# Designing a minibinder for a MobA-like NTP transferase domain

The target is a MobA-like NTP transferase domain-containing protein from Micromonosporaceae.

Target sequence: MIILARGLGTRLRPVASGAHKTLEEVGGHPILSWILRELSTVTPTRIYLHLREPDADAARLAAAHMQPVEISVGPPTGYLPDVVDCARYGDRFTVVEADTVTHPGSLRNFLILADRIGASLDLCMGIAPAAANPIGPAVVVDEHGLVQAVSWTAAPTGLVPLGAWHWTRAMLSDAPAYAVRSTSIADYITWMISRGARVAAIAFPAGHNINTPADLAHARARVAAWTTLTERSTIA

Starting binder: MKLTIDEFLKKAKDPEFAKKIKKLFKKFSEEYDGEFDELVGRFIKLLRDENIELEENLVDDEEFEKFFEFKELIKKFL

Structure prediction before any mutation:
């Protein structure tokens, strides 16, 4: 199961213009369209698009997608509680950042790899070079690809969370009690690692989390080079 | 200036330091509408521009408790 949401597992917020950020155009297409294109290259699965408000353009793109896409509209309850709520969909699910662009094929690679190795892990999380989200927390990864911490205070490790998270019910076992004190997913992941949770990092070689107009402009410039590769993939 | 979370909490007992941090966070939070925990994380990054570099080690329970205390302090500035 795949949940399309804001990074860290909450519902997408409309921008001041009334449209959700996932509808901003990069490389001549909405961000959501690029994500759905990648999802069409993997085994059919249930897709949920989490929005704070109804959106006609999002509904149109969801209805046009080859796999069923269900729109869930409602208020957020908190970052960690909103992820816990997704456990109603099943024991394993992937949250995909719908306000982020990633290099073509990267999301597909994440989904395939997380499905393959996820049975031995509590969480698989996407990571990227720090330029992809300069205000994101630093990810500390050991020589085996296991995450040791997700830290807000660090000097850069060169890595930030990006793109997607493959959650298990086991990883969320303490989340209801933890959420009384903090709804931070990064803090919860680090806390669970300190208690023996096994978290793997899966690399996104390039991408951008889009928070500002400058992020959008930078993403547009980079994705222009990617468009030819993405079009070839979708034509095959 | 590098501070541990505990050192930051002790320094924030000084009213002038607390007033400075409150002013910075209030100005920052008016421009950003994310959830509180994301605001705090981004605010920590902003503090580096103000020559305040926080250090943390979230692998033990005591440091987690100090980090929760930090968040509660920042929450009072909303």
């Amino acid at each position: 199961m795949i949940i399309l949401a804001r990074g860290l597992g909450t519902r997408l917020r409309p921008v001041a213009s009334g449209a959700h950020k996932t509808l901003e155009e990069v490389g001549g297409h909405p961000i959501l369209s690029w994500i759905l294109r990648e999802l069409s290259t993997v085994t059919p699965t249930r897709i949920y698009l989490h929005l704070r408000e109804p959106d006609a353009d999002a509904a149109r793109l969801a209805a046009a997608h080859m796999q069923p896409v269900e729109i869930s509209v409602g208020p957020p309850t908190g970052y960690l509680p909103d992820v816990v709520d997704c456990a109603r969909y099943g024991d394993r699910f992937t949250v995909v950042e719908a306000d982020t662009v990633t290099h073509p094929g990267s999301l597909r690679n994440f989904l395939i790899l997380a499905d393959r190795i996820g049975a031995s892990l509590d969480l698989c999380m996407g990571i990227a070079p720090a330029a992809a989200n300069p205000i994101g927390p630093a990810v500390v990864v050991d020589e085996h690809g296991l995450v040791q911490a997700v830290s807000w205070t660090a000097a850069p490790t060169g890595l930030v969370p990006l793109g997607a998270w493959h959650w298990t019910r086991a990883m969320l076992s303490d989340a209801p009690a933890y959420a009384v004190r903090s709804t931070s997913i990064a803090d919860y992941i680090t806390w669970m690692i300190s208690r023996g949770a096994r978290v793997a990092a899966i690399a996104f070689p390039a991408g951008h989390n889009i928070n500002t107009p400058a992020d959008l402009a930078h993403a547009r410039a980079r994705v222009a080079a990617w468009t030819t590769l993405t079009e070839r993939s979708t034509i095959a | 200036m590098k501070l541990t979370i505990d050192e930051f909490l002790k320094k924030a007992k000084d009213p002038e330091f607390a007033k400075k941090i409150k002013k910075l966070f209030k100005k920052f939070s008016e421009e950003y509408d994310g959830e509180f925990d994301e605001l705090v994380g981004r605010f920590i990054k902003l503090l580096r521009d103000e020559n305040i570099e926080l250090e943390e080690n979230l692998v033990d329970d005591e440091e987690f408790e100090k980090f929760f205390e930090f968040k509660e302090l920042i929450k009072k500035f909303l």

Every structure here is a prediction, and every statement about binding is inferred from those models rather than from experiment.

## Across the binding face

Q: In round 1, what does D33E+D61Y+F68I do to the starting binder?

A: It brings a predicted loss. The binder's loop residue Asp33 has a backbone hydrogen bond with the target's Arg13. In helix 4, Asp61 grazes the target's Trp191, and Phe68 rests on its Arg181 and Ser182. The variant cannot be placed reliably, so its new contacts are unknown and no one mutation can be blamed.

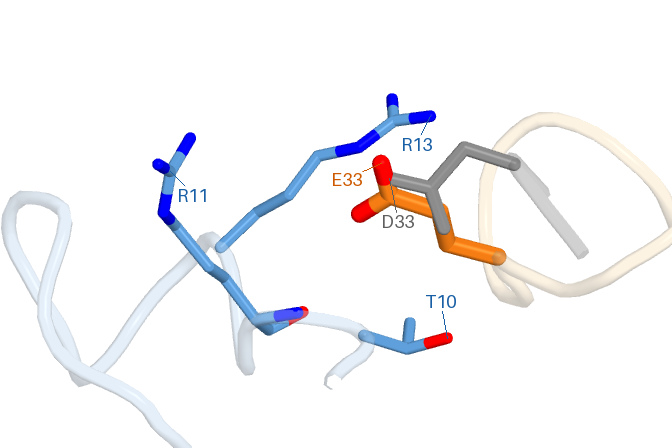
D33E near the target's Thr10, Arg11 and Arg13, with the old side chain gray, the new one orange and target residues blue. Each close-up shows one of several predicted models, with close polar atoms joined by dashes; some don't hold up in repeat predictions, and the text doesn't count them.

Q: How does the starting binder take R42T+R48L+E56Y?

A: The set is predicted to be harmful. In binder helix 3, Arg42 lies against the target's Ile135 and Arg48 hydrogen-bonds to the backbone of its Ala154, while the binder's loop residue Glu56 bonds to target Thr153. Leucine's side chain cannot hydrogen-bond, which may contribute, but the model offers no dependable arrangement to check. The starting design remains the current lead.

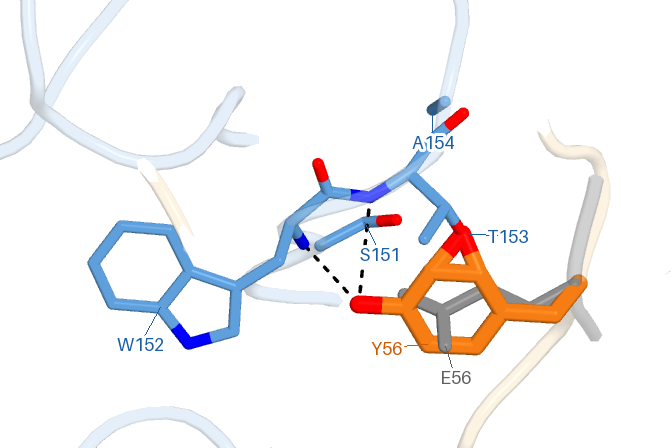
E56Y beside the target's Ser151, Trp152, Thr153 and Ala154.

## Helix 3 and the loop before it

Q: What happens with R42V alone?

A: This is a predicted gain, and it becomes the current lead. Where Arg42 packed on the target's Ile135, Val42 reaches both Ile135 and Trp152. A compact hydrophobic side chain plausibly suits these nonpolar neighbours better than a long, charged one.

The binder also shifts. Its Asp33 now touches the target's Arg11 and bonds to that residue's backbone, and its Glu35 meets target Leu8. The design improves even though binder Glu65 and Lys71 give up their salt bridges to target Arg181 and Asp187, and Lys71 its hydrogen bond to target Ser182.

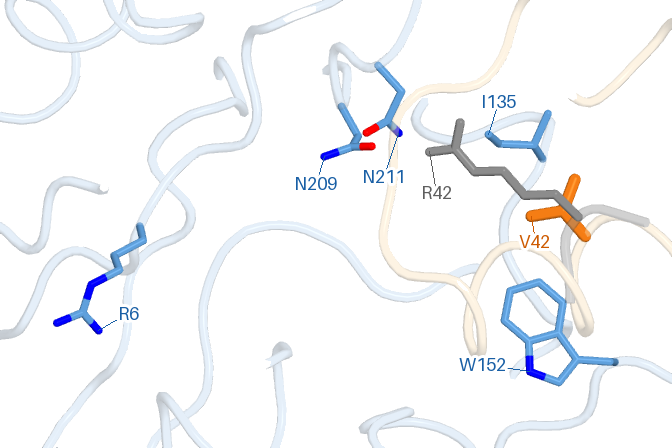
R42V with the target's Ile135, Trp152, Asn209 and Asn211.

Q: With Val42 in place, what is the effect of E35L?

A: It is predicted to be damaging. The binder's Glu35, in the loop before helix 3, sits against the target's Leu8 and Gly78. Leucine looks reasonable for such neighbours, yet the complex becomes uncertain. The contacts do not explain why, and the mutation is set aside.

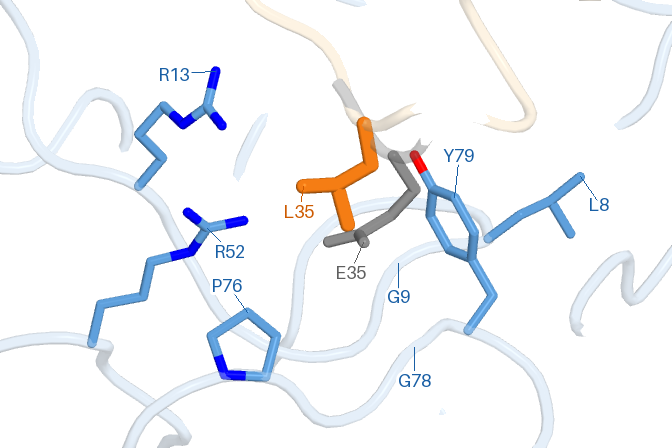
E35L near the target's Leu8, Pro76, Gly78 and Tyr79.

Q: Round 5 tries G41A+L58A+F64L. How does it compare with the current lead?

A: The result is a large predicted loss. Binder Gly41, in helix 3, only brushes the target's Trp152. The loop residue Leu58 leans on target Asp187, and Phe64 in helix 4 covers target Arg181. Shrinking both large side chains may remove useful packing, although no trustworthy pose emerges to confirm it.

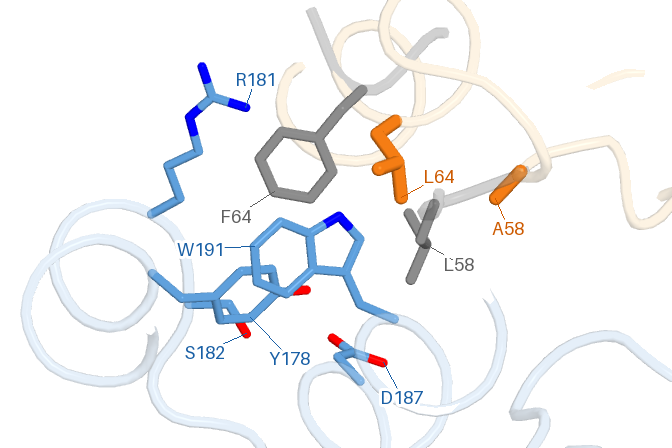
F64L and L58A with the target's Tyr178, Arg181, Asp187 and Trp191.

Q: And E35M+D37W+R48L?

A: These are predicted to be very harmful. Besides Glu35, the binder loses Asp37 in helix 3, which touches the target's Ser182 and hydrogen-bonds to both the side chain and backbone of its Thr183. It also loses Arg48, now bonded to the backbone of target Thr153. Hydrophobic replacements probably cannot supply these polar links, and the variant's position is unresolved.

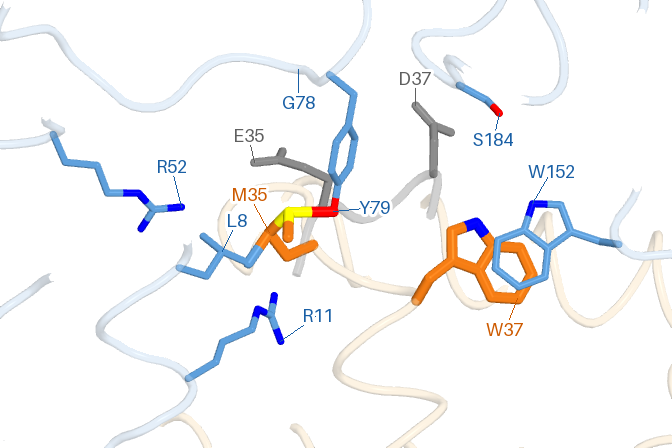
E35M and D37W among the target's Leu8, Gly78, Tyr79, Trp152 and Ser184.

## Around the target's Trp152

Q: What comes of E35L+G41K+F68K?

A: A large predicted gain, and all three mutations enter the current lead. Where binder Gly41 hardly reached the target's Trp152, Lys41 lies along Trp152 and Ser184 and forms a salt bridge with target Asp187. Lysine fits this spot chemically, with a hydrocarbon stem for the ring and a positive tip for the carboxylate. Binder Leu35 packs on target Pro76 and Gly78, while position 68 has no lasting contact before or after.

The pose moves again. The binder's Lys45 and Arg48 gain packing on target Gly136 and Ala154, and its Glu56 comes close to the like-charged target Asp187. Binder Asp37 loses target Ser182 and the Thr183 backbone bond, and binder Ile44 eases off Trp152.

E35L alone was a predicted loss, so the two lysines, separately or together, make the difference. The contacts point to Lys41, but no variant isolates it.

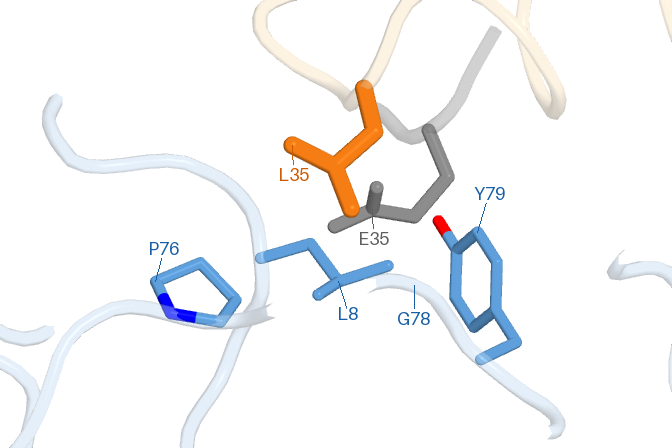
E35L beside the target's Leu8, Pro76, Gly78 and Tyr79.

Q: How does the new lead respond to K41V+V42K+E53N?

A: The combination is predicted to be severely damaging, with no reliable placement. Valine at binder position 41 cannot form the salt bridge to the target's Asp187, and lysine at 42 puts charge back beside its Ile135 and Trp152. Binder Glu53, on a strand, has no regular partner. The result suggests that the neighbouring lysine and valine are not interchangeable.

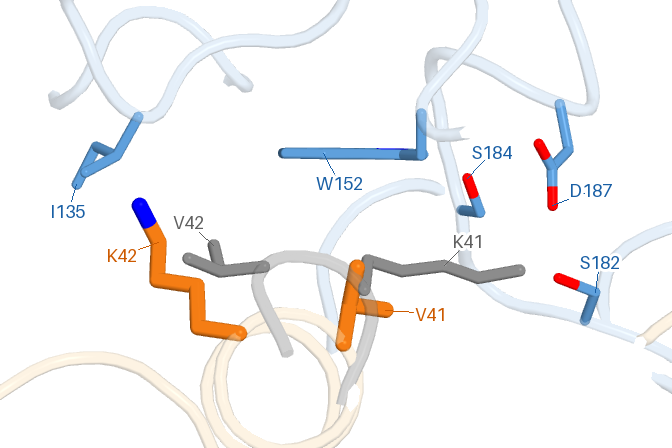
K41V and V42K with the target's Ile135, Trp152, Ser184 and Asp187.

Q: What does E31A+V42Y+I44N do in round 9?

A: It gives a large predicted loss. Binder Glu31, in helix 2, skims the target's Asn211 and Thr212, and Ile44 skims its Trp152 and Thr153, so Val42 is the best-engaged of the three. Tyrosine may be too bulky there, or asparagine at 44 may unsettle helix 3. The model is too uncertain to say.

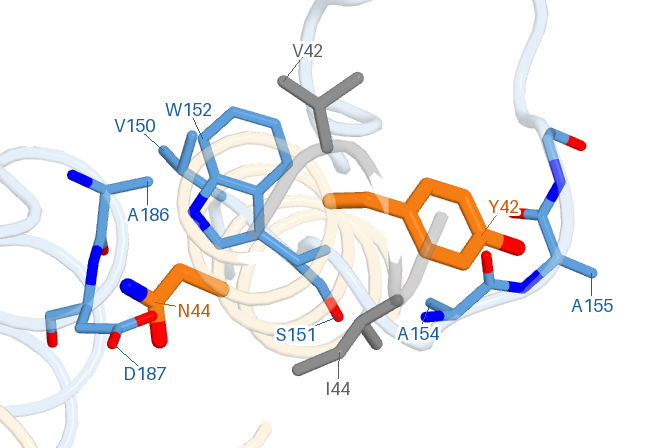
V42Y and I44N, overlaid on the earlier design's pose, near the target's Ser151, Trp152, Ala154 and Asp187.

## Helix 4 and the loops

Q: What follows from the single mutation E62V?

A: It is predicted to be very harmful. The binder's Glu62, in helix 4, has no consistent contact with the target, so contacts cannot explain why the pose becomes doubtful. Valine is a poorer helix former than glutamate and removes a charge, so an effect on the binder itself is possible.

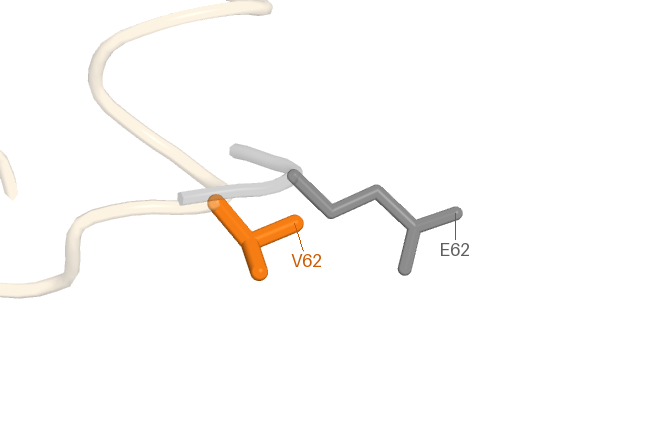
E62V overlaid on the earlier design's pose, with no target residue close enough to draw.

Q: How does G34L+V59M+I74F fare?

A: It is predicted to be advantageous, and the current lead takes on all three. The binder's loop residue Val59 only just reached the target's Tyr178, Arg181 and Trp191, whereas Met59 packs on them. Methionine's longer, flexible side chain is well suited to aromatic rings and an arginine stem.

Binder Leu34 lightly touches target Tyr79, Ile135 and Asn211, where glycine had no steady partner, and position 74 in helix 4 stays out of contact. Elsewhere, binder Tyr32 gains packing on target Thr212, and binder Glu38 loses its hydrogen bond to Tyr79. Met59 is the likeliest contributor, though it is not tested alone.

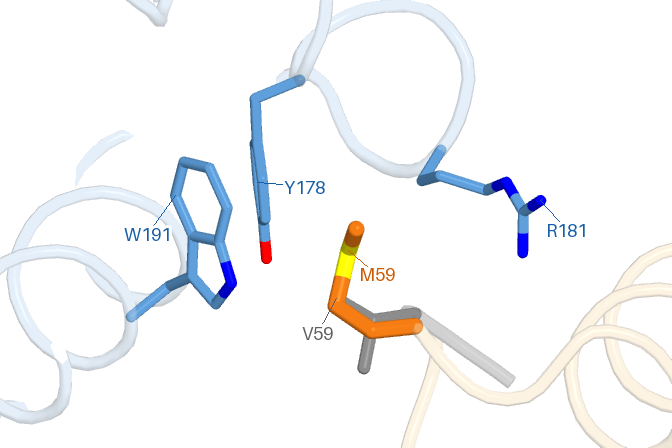
V59M with the target's Tyr178, Arg181 and Trp191.

Q: What is the effect of E56R?

A: A large loss is predicted. The binder's Glu56 rests on the target's Thr153, close to the negative Asp187, so reversing its charge looks attractive. Yet the arginine variant finds no convincing position. It might compete with binder Lys41 near Asp187, but the contacts leave this unexplained.

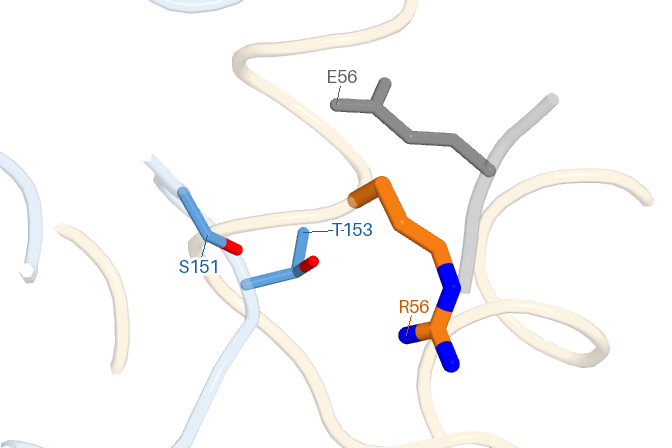
E56R, overlaid on the earlier design's pose, beside the target's Ser151 and Thr153.

## The binder's acidic residues

Q: Round 13 makes D33G+D37E+D61E. What is the outcome?

A: The trio is predicted to be highly damaging. Binder Asp33 now only grazes the target's Arg11, but Asp37 hydrogen-bonds to target Thr183 and Asp61 forms a salt bridge with target Arg181. Glutamate keeps the charge while adding a carbon, which may misplace these links. Glycine may also loosen the loop, and no clear pose separates these ideas.

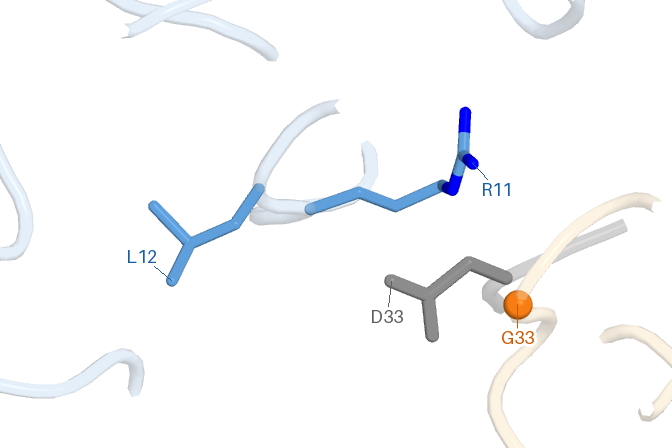
D33G, overlaid on the earlier design's pose, near the target's Arg11 and Leu12.

Q: What about D37E+D61E+K71R?

A: This is also a large predicted loss, again with uncertain placement. Every charge is preserved, and binder Lys71 in helix 4 no longer holds a target partner. Asp33 is intact this time, which strengthens the suspicion that the reach to target Thr183 or Arg181 matters.

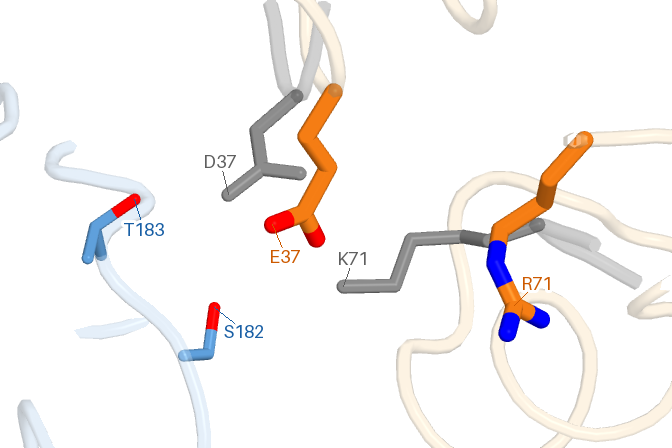
D37E and K71R with the target's Ser182 and Thr183.

Q: How does D33G+D37E+F67Y turn out?

A: It is predicted to be strongly harmful. Binder Asp61 is retained, and Phe67 in helix 4 makes no stable target contact, yet the complex is still poorly defined. D37E is common to this round and the previous two, so disturbing the bond to target Thr183 is a plausible, unproven cause.

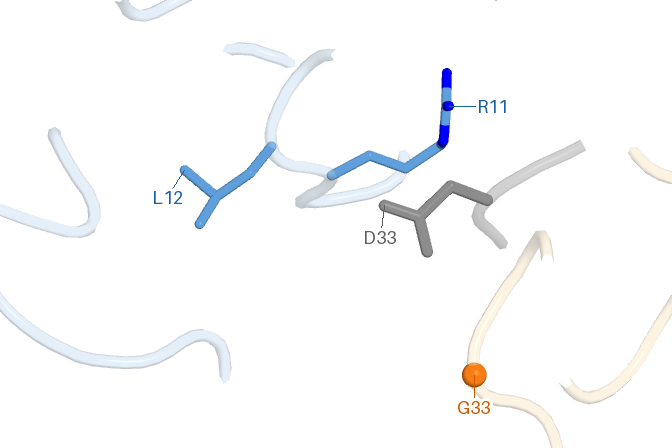
D33G, overlaid on the earlier design's pose, next to the target's Arg11 and Leu12.

Q: And D33G+E62V+K71R?

A: Here the predicted loss is large too, and no credible pose results. Of these binder residues, only Asp33 touches the target, faintly at Arg11. E62V was very harmful by itself in round 10 and could account for the result, so little is learned about the other two.

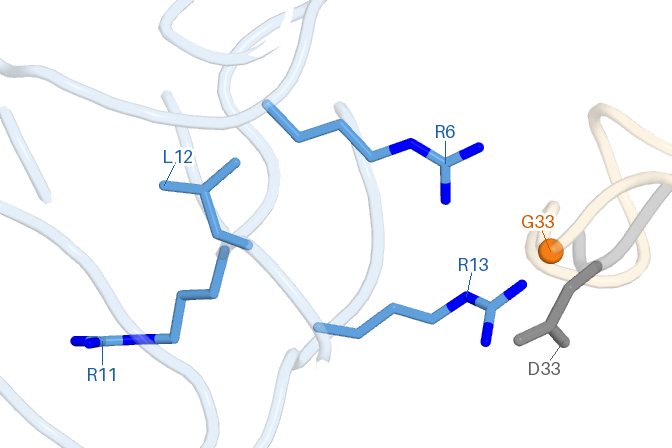
D33G near the target's Arg6, Arg11, Leu12 and Arg13.

## What this target wants

The best design is the lead from round 11, carrying G34L+E35L+G41K+V42V's forerunner change R42V together with V59M+F68K+I74F. It has a confidently modelled interface and is a large predicted gain over the start.

Final binder: MKLTIDEFLKKAKDPEFAKKIKKLFKKFSEEYDLLFDELVKVFIKLLRDENIELEENLMDDEEFEKFKEFKELFKKFL

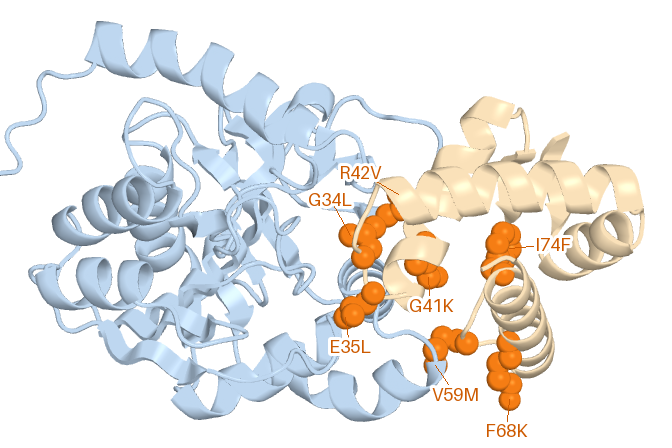
The final complex, with the target pale blue, the binder pale orange and side chains that differ from the start as orange spheres.

The predictions favor a helix 3 that packs around the target's Ile135 and Trp152. The binder does best with a small hydrophobic valine at 42 and a lysine at 41 that reaches across Trp152 to target Asp187. Binder Glu38 and Lys45 add packing on Trp152, while Lys45 and Arg48 hydrogen-bond to the target backbone at Pro134 and Thr153.

On one flank, the models favor binder Tyr32 against target Ile135, Asn211 and Thr212, and binder Leu35 on target Gly78 and Tyr79, though that leucine appears in a gain only alongside the lysines at 41 and 68. On the other, they favor methionine at 59 against target Tyr178, Arg181 and Trp191, with binder Phe64, Asp61 and the Leu58 backbone also engaging Arg181. A short aspartate at 37 supplies the hydrogen bond to target Thr183.

The predictions argue most directly against arginine at binder position 56 and valine at 62, and prefer valine to arginine at 42. Combined mutations also caution against bulk or charge at 42, leucine at 48, smaller side chains at 58 and 64, and lengthening the aspartates at 37 and 61.